# A nanobody against the helical face of a HepT-like protein

The starting design was a nanobody (VHH) that laid all three CDR loops against a largely helical surface of a HepT-like domain-containing protein. Every structure and outcome described here came from computational prediction, and real binding may differ.

Target sequence: MANVKDKIFAELDNIERVLIELKKAKNRKTKELVVLVGIGAFLQNIYTGMENIIKQFLLHQNIPIPESSTWHKDLLNLAVERNIISKKTYDRIGKYLVFRHFFAHAYGFLIDEKKLKPLMEDISKDYSEFKGEINQYLLKLKE

Starting nanobody: QVQLQESGGGLVQPGGSLRLSCAASGTLASLWYMGWYRQAPGKERELVASIIIGDILEYAESVEGRFTISRDNVKNTLYLQMNSLKPEDTAMYYCRDPLSGSWGQGTQVTVSS

Predicted complex (target, then binder):
Amino acid sequence: MANVKDKIFAELDNIERVLIELKKAKNRKTKELVVLVGIGAFLQNIYTGMENIIKQFLLHQNIPIPESSTWHKDLLNLAVERNIISKKTYDRIGKYLVFRHFFAHAYGFLIDEKKLKPLMEDISKDYSEFKGEINQYLLKLKE
Amino acid sequence: QVQLQESGGGLVQPGGSLRLSCAASGTLASLWYMGWYRQAPGKERELVASIIIGDILEYAESVEGRFTISRDNVKNTLYLQMNSLKPEDTAMYYCRDPLSGSWGQGTQVTVSS
Repeated sequence: MANVKDKIFAELDNIERVLIELKKAKNRKTKELVVLVGIGAFLQNIYTGMENIIKQFLLHQNIPIPESSTWHKDLLNLAVERNIISKKTYDRIGKYLVFRHFFAHAYGFLIDEKKLKPLMEDISKDYSEFKGEINQYLLKLKE
Repeated sequence: QVQLQESGGGLVQPGGSLRLSCAASGTLASLWYMGWYRQAPGKERELVASIIIGDILEYAESVEGRFTISRDNVKNTLYLQMNSLKPEDTAMYYCRDPLSGSWGQGTQVTVSS
């Protein structure tokens, strides 16, 4: 079977391709509705990729994936409890979970550039910190 | 494992003020997305105010301009400052973390002459 390392690197590569497209959209001077919707979808895809990475680590360790109606937050809680990510990274990426919650319901949050702006501005740094911690966790698994 | 505990309710006269507190405790308590809800006798629980991603504040129309939601990330505590209270504000007030599904036990606010 493909080892967990290969699955993690594949997901990191997928996230980074989406991040490139988000940066292009972010840099437009004027953002029509379709561009704002695209930015929202990119943010959701990046966050889903982070969750997928966490799931791969849990599956590798035979730890059950949360299945309740609150499973997204339960997954992040498990990631901190298992030292996959730090509390600092947990606190920073929680905003993308909040965004994903509202994205699914198509409320004004998604189409409001003011609400998207802090997410667009932070995502590259937050992803970089997440990736750094994922790489450190991978080193532990080899021991 | 997130526990929410409201406090600060009580009996006040119309026009008075109260400040409700919601202490969040537990291993991974967070204030990313929090709300104050209230339930008057015989009515459904309704959203009063919410704080989203820490910077975005939303209020029910019936309380806008009178109530202020805020948070203290050091104390991990959510607040509801209630000014110009009216009899129709009488209710049990709850804080909630929608992402964890957690509710507090509630604190009673009674506005009566």

Numbering runs sequentially along each chain rather than following an antibody scheme. In the nanobody's CDR1, Leu28 rested against target Asn77, Val80, Glu81 and Lys87, Ser30 hydrogen-bonded to target Lys73, and Trp32 lay beside target Tyr90 and Gly94. In CDR2, Ile52 met target Phe102, Ile53 met target Lys95 and Val98, and Ile56 and Glu58 reached target Lys115. From CDR3, Asp97 formed a salt bridge with target Lys73, while Leu99 covered the target's Leu97, Val98 and His101.

Each step made one or two replacements in the current lead, the best nanobody up to that point.

## Target Lys73 and the surface beside CDR1

The first step, p.Asp97Arg in CDR3, was predicted to impair binding severely. The salt bridge to target Lys73 gave way to a pairing of two positive charges, a likely reason why the nanobody could no longer be placed reliably.

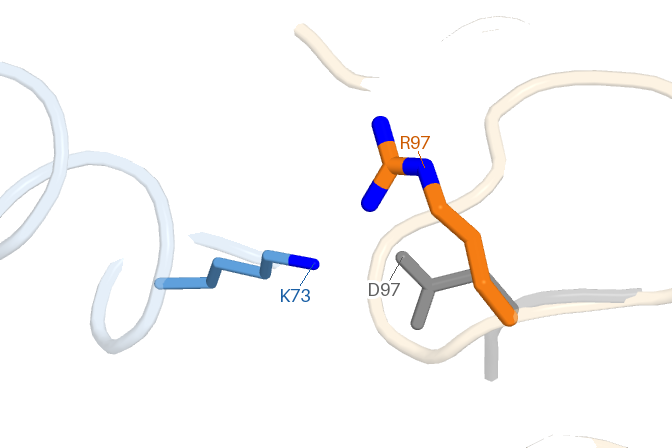
The p.Asp97Arg variant overlaid on the earlier pose near target Lys73, with the old side chain gray, the new one orange and target residues blue. In every panel, a dashed line is a polar contact in that particular model; a bond that most other predictions lack is treated as absent in the text.

With p.Leu28Phe in CDR1, the modelled interaction got stronger. Phenylalanine kept the contacts with target Asn77, Val80 and Glu81 and leaned on Tyr90 in place of Lys87, while its backbone hydrogen bond moved from Tyr90 to Lys73. The broad ring may cover this partly nonpolar patch better than leucine did. Although nanobody Trp32 lost touch with target Lys73, this variant became the current lead.

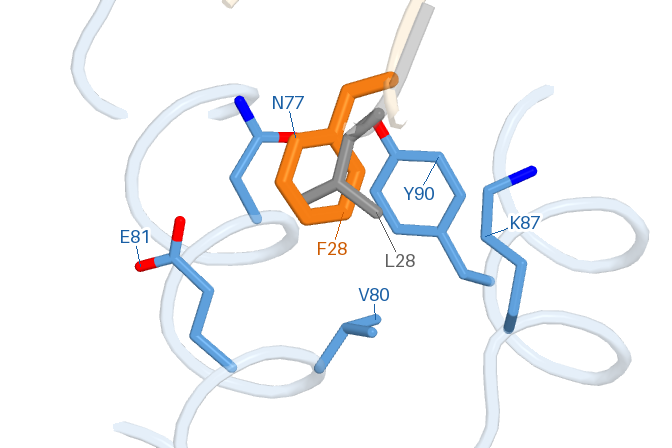
The p.Leu28Phe replacement among target Asn77, Val80, Glu81, Lys87 and Tyr90.

Next, p.Asp97Ala was computed to be highly unfavorable. Alanine cannot pair with target Lys73, and the position of the nanobody became uncertain. Since alanine adds neither bulk nor positive charge, losing the aspartate appeared to be harmful in itself.

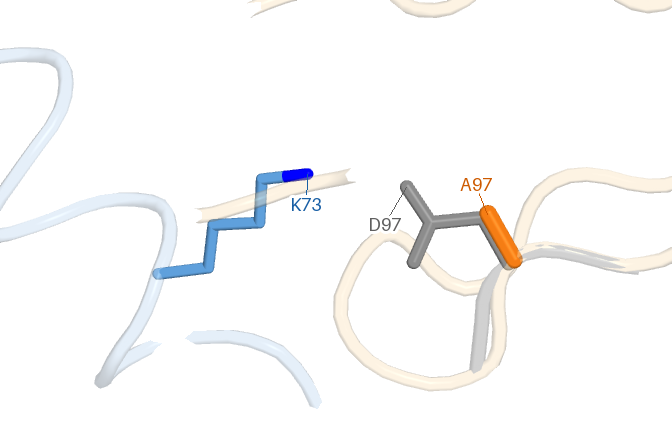
The p.Asp97Ala variant overlaid on the earlier pose beside target Lys73.

## CDR2 and the neighboring loops

Together, p.Thr27Val in CDR1 and p.Ile53Leu in CDR2 were predicted to improve binding. Val27 only grazed target Lys87, as threonine had. Leu53 stayed against target Lys95 and Val98 but let go of Leu119, and nanobody Ile52 and Glu58 both gained contact with target Phe109. A small resettling of CDR2 could explain the gain, though neither replacement can be credited alone. Both were carried forward in the current lead.

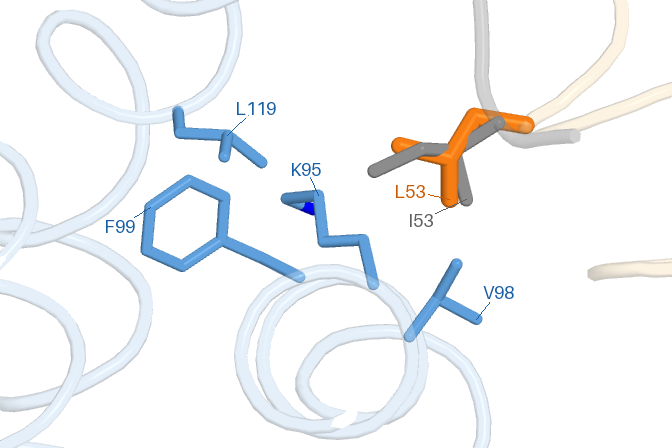
The p.Ile53Leu replacement with target Lys95, Val98, Phe99 and Leu119.

After p.Leu57Ile in CDR2, predicted binding was essentially unchanged. Neither side chain made lasting contact with the target. Nanobody Glu58 slipped off target Phe109 at little apparent cost, and the current lead kept Leu57.

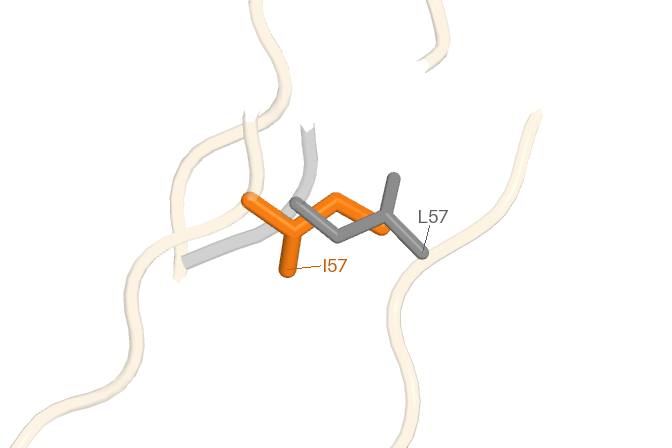
The p.Leu57Ile replacement, with no target residue near enough to be drawn.

The CDR3 pair p.Asp97Ser and p.Ser100Asn was predicted to weaken binding greatly. Ser100 had only brushed target Thr70 and Lys73, whereas Asp97 had supplied a salt bridge. No dependable arrangement of the complex emerged. Loss of the aspartate would fit the earlier steps, but Asn100 may also have contributed.

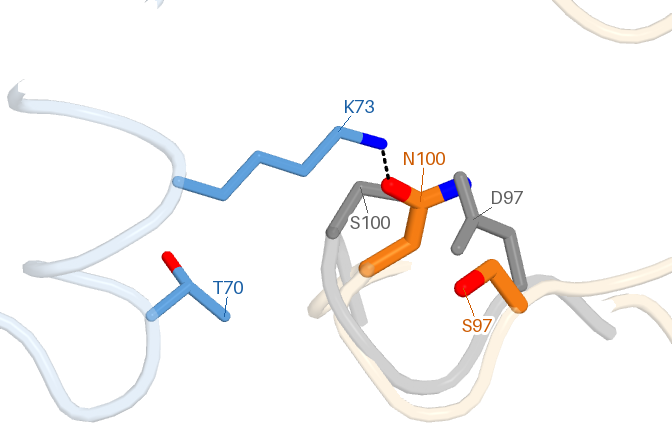
The p.Asp97Ser and p.Ser100Asn replacements near target Thr70 and Lys73.

When p.Val27Gln was combined with p.Trp32Gln in CDR1, the modelled interaction got much weaker. Position 27 still only skimmed target Lys87. Trp32 had covered target Tyr90, Gly94 and Val98, while Gln32 instead hydrogen-bonded to the backbone of target Asp91 and Lys95. Nanobody Phe28 and Ser30 also lost their hydrogen bonds to target Lys73. A glycine leaves room on a helix for a flat ring, which glutamine probably replaced poorly, although the two replacements were not separated.

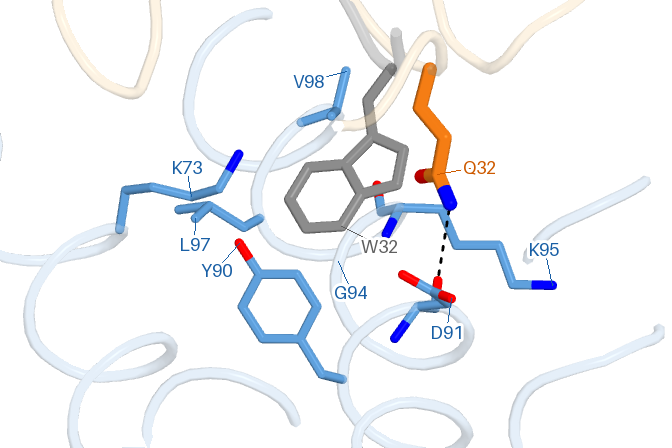
The p.Trp32Gln replacement facing target Tyr90, Asp91, Gly94, Lys95 and Val98.

Making p.Ile52Thr and p.Ile56Tyr together in CDR2 was computed to be strongly unfavorable. Ile52 had nestled against target Phe102 and Phe109, but the smaller, polar threonine made only glancing contact with Val98 and Phe102. Tyr56 lay along target Lys115 as isoleucine had. The clearest loss of contact was therefore at position 52, though this step alone could not assign the cause.

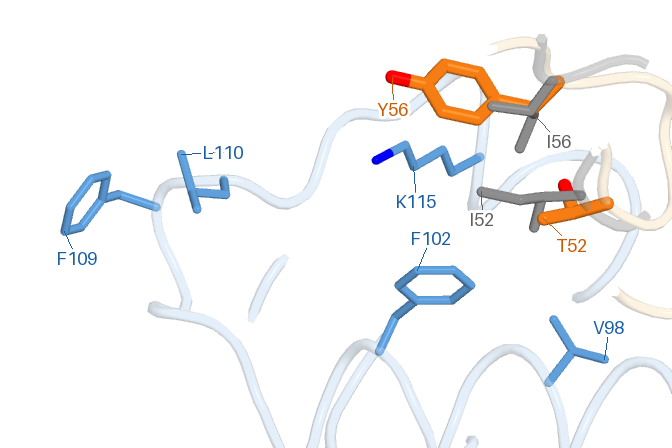
The p.Ile52Thr and p.Ile56Tyr replacements with target Val98, Phe102, Phe109, Leu110 and Lys115.

## The middle of the interface and its aromatic flanks

Predicted binding was sharply reduced by p.Phe28Tyr. The ring met the same target residues, Asn77, Val80, Glu81 and Tyr90, but the backbone hydrogen bond switched from Lys73 to Tyr90. Farther away, nanobody Ile52 and Glu58 lost target Phe109. The added hydroxyl may have nudged the whole nanobody, since the local side-chain contacts did not explain so large an effect.

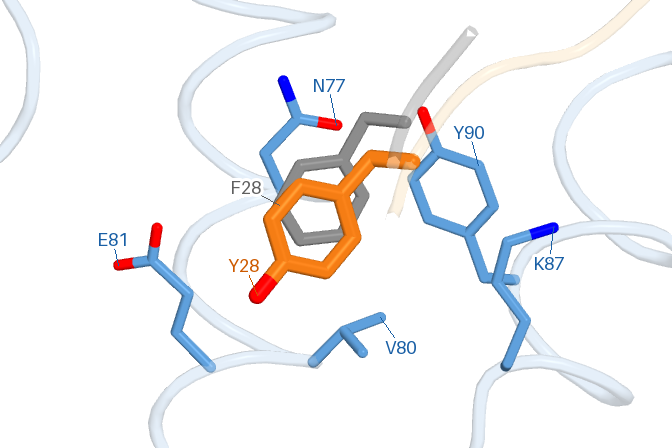
The p.Phe28Tyr replacement among target Asn77, Val80, Glu81, Lys87 and Tyr90.

The combination of p.Ser30Met and p.Asp97Trp was predicted to impair binding heavily. Both original residues had made polar contacts with target Lys73, and both became bulky and largely nonpolar. The model found no trustworthy placement, plausibly because the lysine's charged tip had lost those partners.

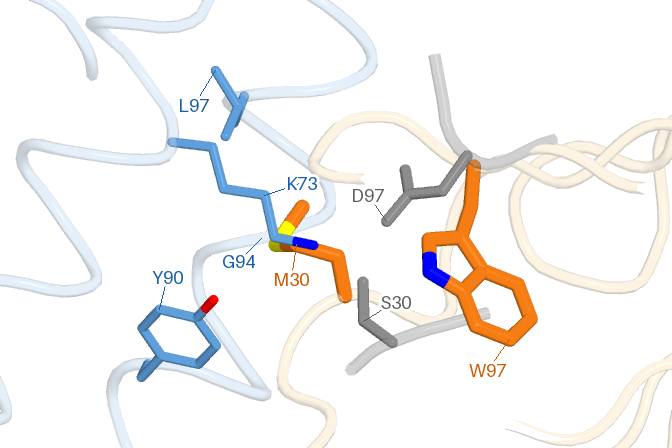
The p.Ser30Met and p.Asp97Trp variant overlaid on the earlier pose near target Lys73, Tyr90, Gly94 and Leu97.

In CDR3, p.Leu99Phe was predicted to weaken binding. Phenylalanine retained leucine's contacts with target Lys73, Leu97 and His101 and added Val98, but nanobody Ile52 and Glu58 came away from target Phe109. The larger ring may have gained local contact at the expense of the fit elsewhere.

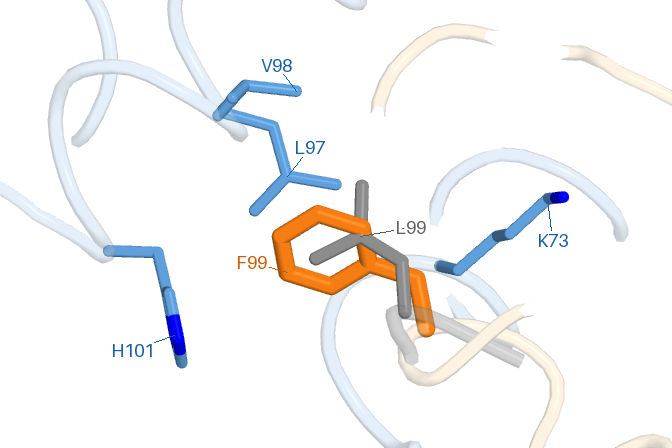
The p.Leu99Phe replacement against target Lys73, Leu97, Val98 and His101.

On its own, p.Ile52Thr was computed to be very unfavorable. With isoleucine gone from beside target Phe102 and Phe109, the docking became unreliable. Threonine was thus enough to do serious harm without Tyr56, which suggested that these aromatic rings need a hydrophobic partner.

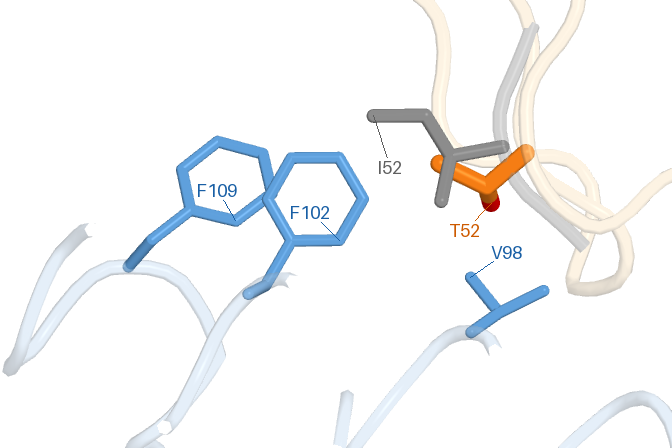
The p.Ile52Thr variant overlaid on the earlier pose near target Val98, Phe102 and Phe109.

The reversion p.Phe28Leu made the modelled interaction far weaker. Leucine traded target Glu81 for Lys87, and its backbone bonded to Tyr90 instead of Lys73. Nanobody Trp32 picked up target Lys73 and Asp91, but Ile52 and Glu58 lost target Phe109. Leucine and tyrosine had now produced the same hydrogen-bond switch and the same distant losses, hinting that Phe28 helped set the angle of the whole nanobody.

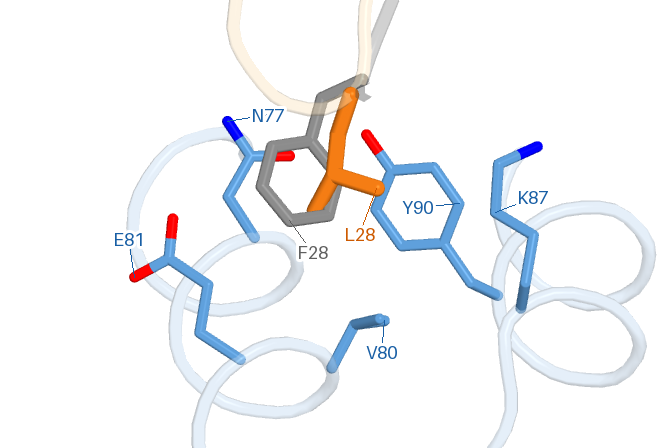
The p.Phe28Leu replacement among target Asn77, Val80, Glu81, Lys87 and Tyr90.

## CDR1 and CDR3 around target Lys73

With p.Ser30Leu and p.Ser100Leu, predicted binding was greatly reduced. Leu30 gave up serine's hydrogen bond to target Lys73 and found no stable substitute, while Leu100 only brushed target Thr70. Nanobody Glu58 gained a salt bridge with target Lys115, but Ile56 lost that lysine and Ile52 lost target Phe109. Nonpolar side chains seemed ill suited to the surroundings of Lys73, though the effect could not be divided between them.

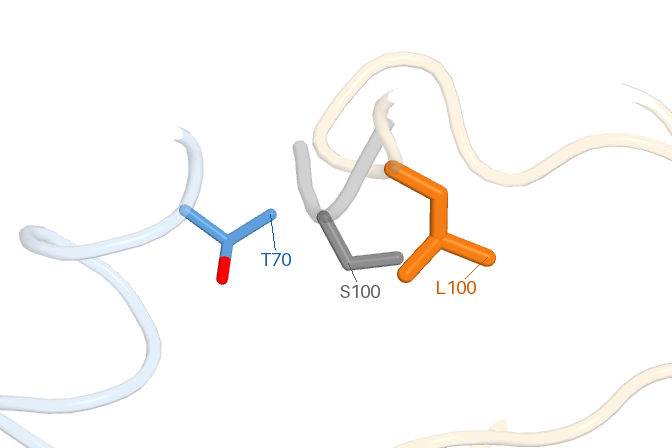
The p.Ser100Leu replacement near target Thr70, with the earlier nanobody overlaid on the new pose.

Pairing p.Phe28Thr with p.Ile56Gly was predicted to weaken binding drastically. One removed the ring lying against target Val80 and Tyr90, and the other removed the side chain along target Lys115. The binding geometry was left uncertain, perhaps because both ends of the interface lost nonpolar surface at once.

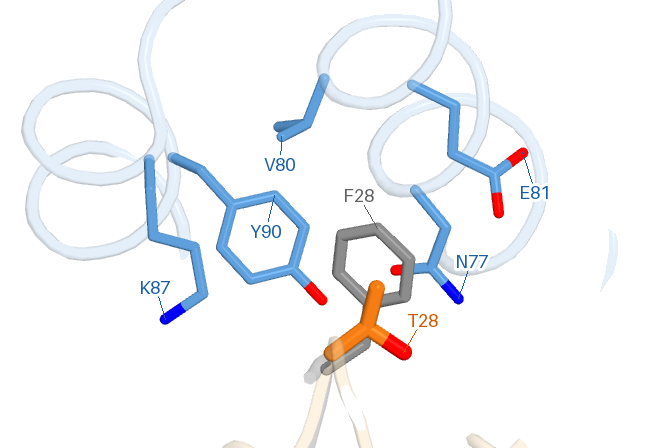
The variant carrying p.Phe28Thr overlaid on the earlier pose near target Asn77, Val80, Glu81, Lys87 and Tyr90.

The single replacement p.Trp32Lys was computed to be deeply unfavorable, and the complex could not be modelled with confidence. The indole that had covered target Tyr90, Gly94 and Val98 became a thin, charged chain. As with glutamine, the missing flat surface was a likely cause, and repulsion from nearby target lysines may have added to it.

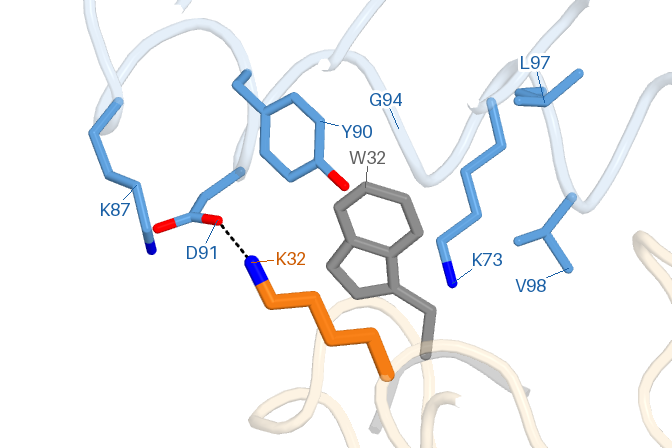
The p.Trp32Lys replacement near target Lys73, Tyr90, Asp91, Gly94 and Val98.

In CDR1, p.Ser30Asp was predicted to strengthen binding. Serine's hydrogen bond to target Lys73 became a salt bridge, and nanobody Trp32 regained contact with that lysine. A short acidic side chain probably complemented the positive charge better than a hydroxyl could. This variant became the current lead.

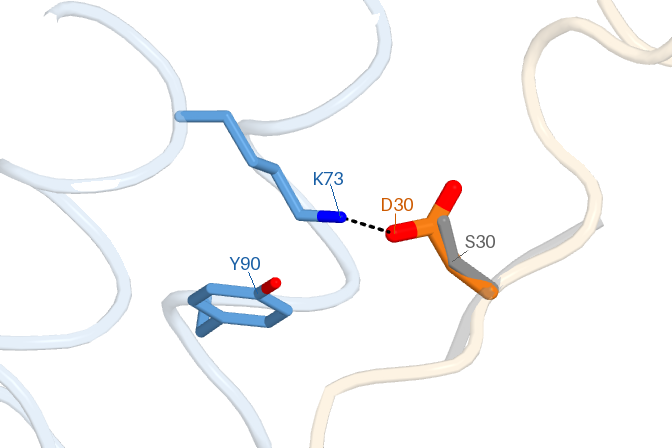
The p.Ser30Asp replacement beside target Lys73 and Tyr90.

With p.Asp97Gly, the modelled interaction got very much weaker. In the current lead Asp97 made only light contact with target Lys73, yet glycine still left the nanobody without a well-defined placement. That light contact did not explain the result. The aspartate may also support the shape of CDR3 or contribute through longer-range attraction.

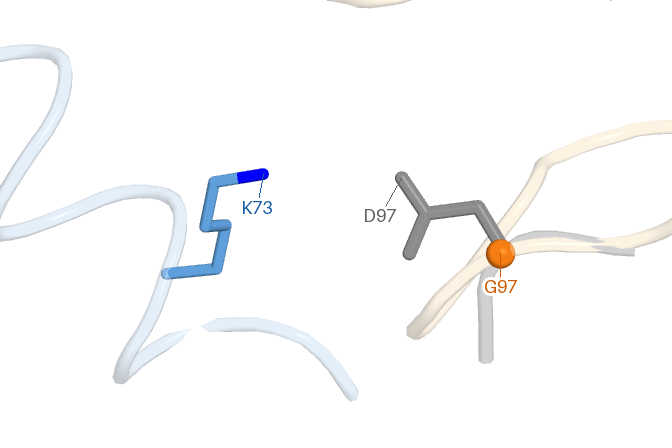
The p.Asp97Gly variant overlaid on the earlier pose beside target Lys73.

## What this surface asks of a binder

The best design carried p.Thr27Val, p.Leu28Phe, p.Ser30Asp and p.Ile53Leu. Its predicted binding was greatly improved over the start, and its interface was modelled with confidence.

Final nanobody: QVQLQESGGGLVQPGGSLRLSCAASGVFADLWYMGWYRQAPGKERELVASIILGDILEYAESVEGRFTISRDNVKNTLYLQMNSLKPEDTAMYYCRDPLSGSWGQGTQVTVSS

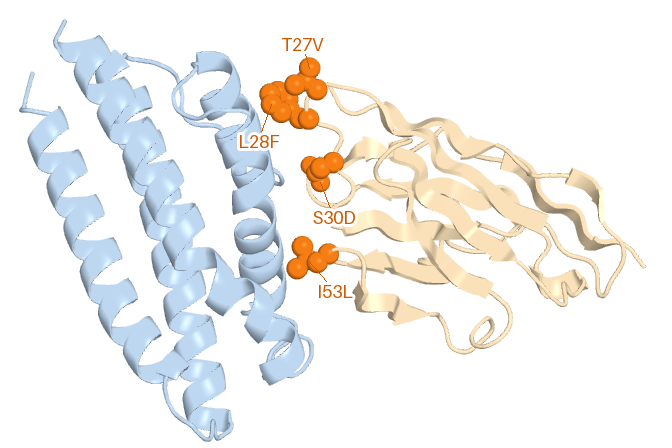
The whole final complex, with the target pale blue, the nanobody pale orange and the side chains that differ from the start as orange spheres.

The predictions favored acidic residues around target Lys73: aspartate at nanobody position 30 for the salt bridge, and aspartate at 97, where every variant tried fared far worse. On either side they favored well-fitted hydrophobic groups. These were the nanobody's Phe28 against target Asn77, Val80, Glu81 and Tyr90, its Trp32 over target Tyr90, Gly94 and Val98, and its Ile52 against target Phe102 and Phe109. Leucine was preferred to phenylalanine at nanobody position 99, beside target His101. Val27 and Leu53 were favored as a pair, and position 57 tolerated a conservative swap.

The predictions argued against removing Asp97, placing bulky nonpolar residues around target Lys73, putting polar side chains at nanobody positions 32 or 52, or exchanging Phe28 even for tyrosine. They also gave little reward for new local contacts when the nanobody's Ile52 lost its hold on target Phe109.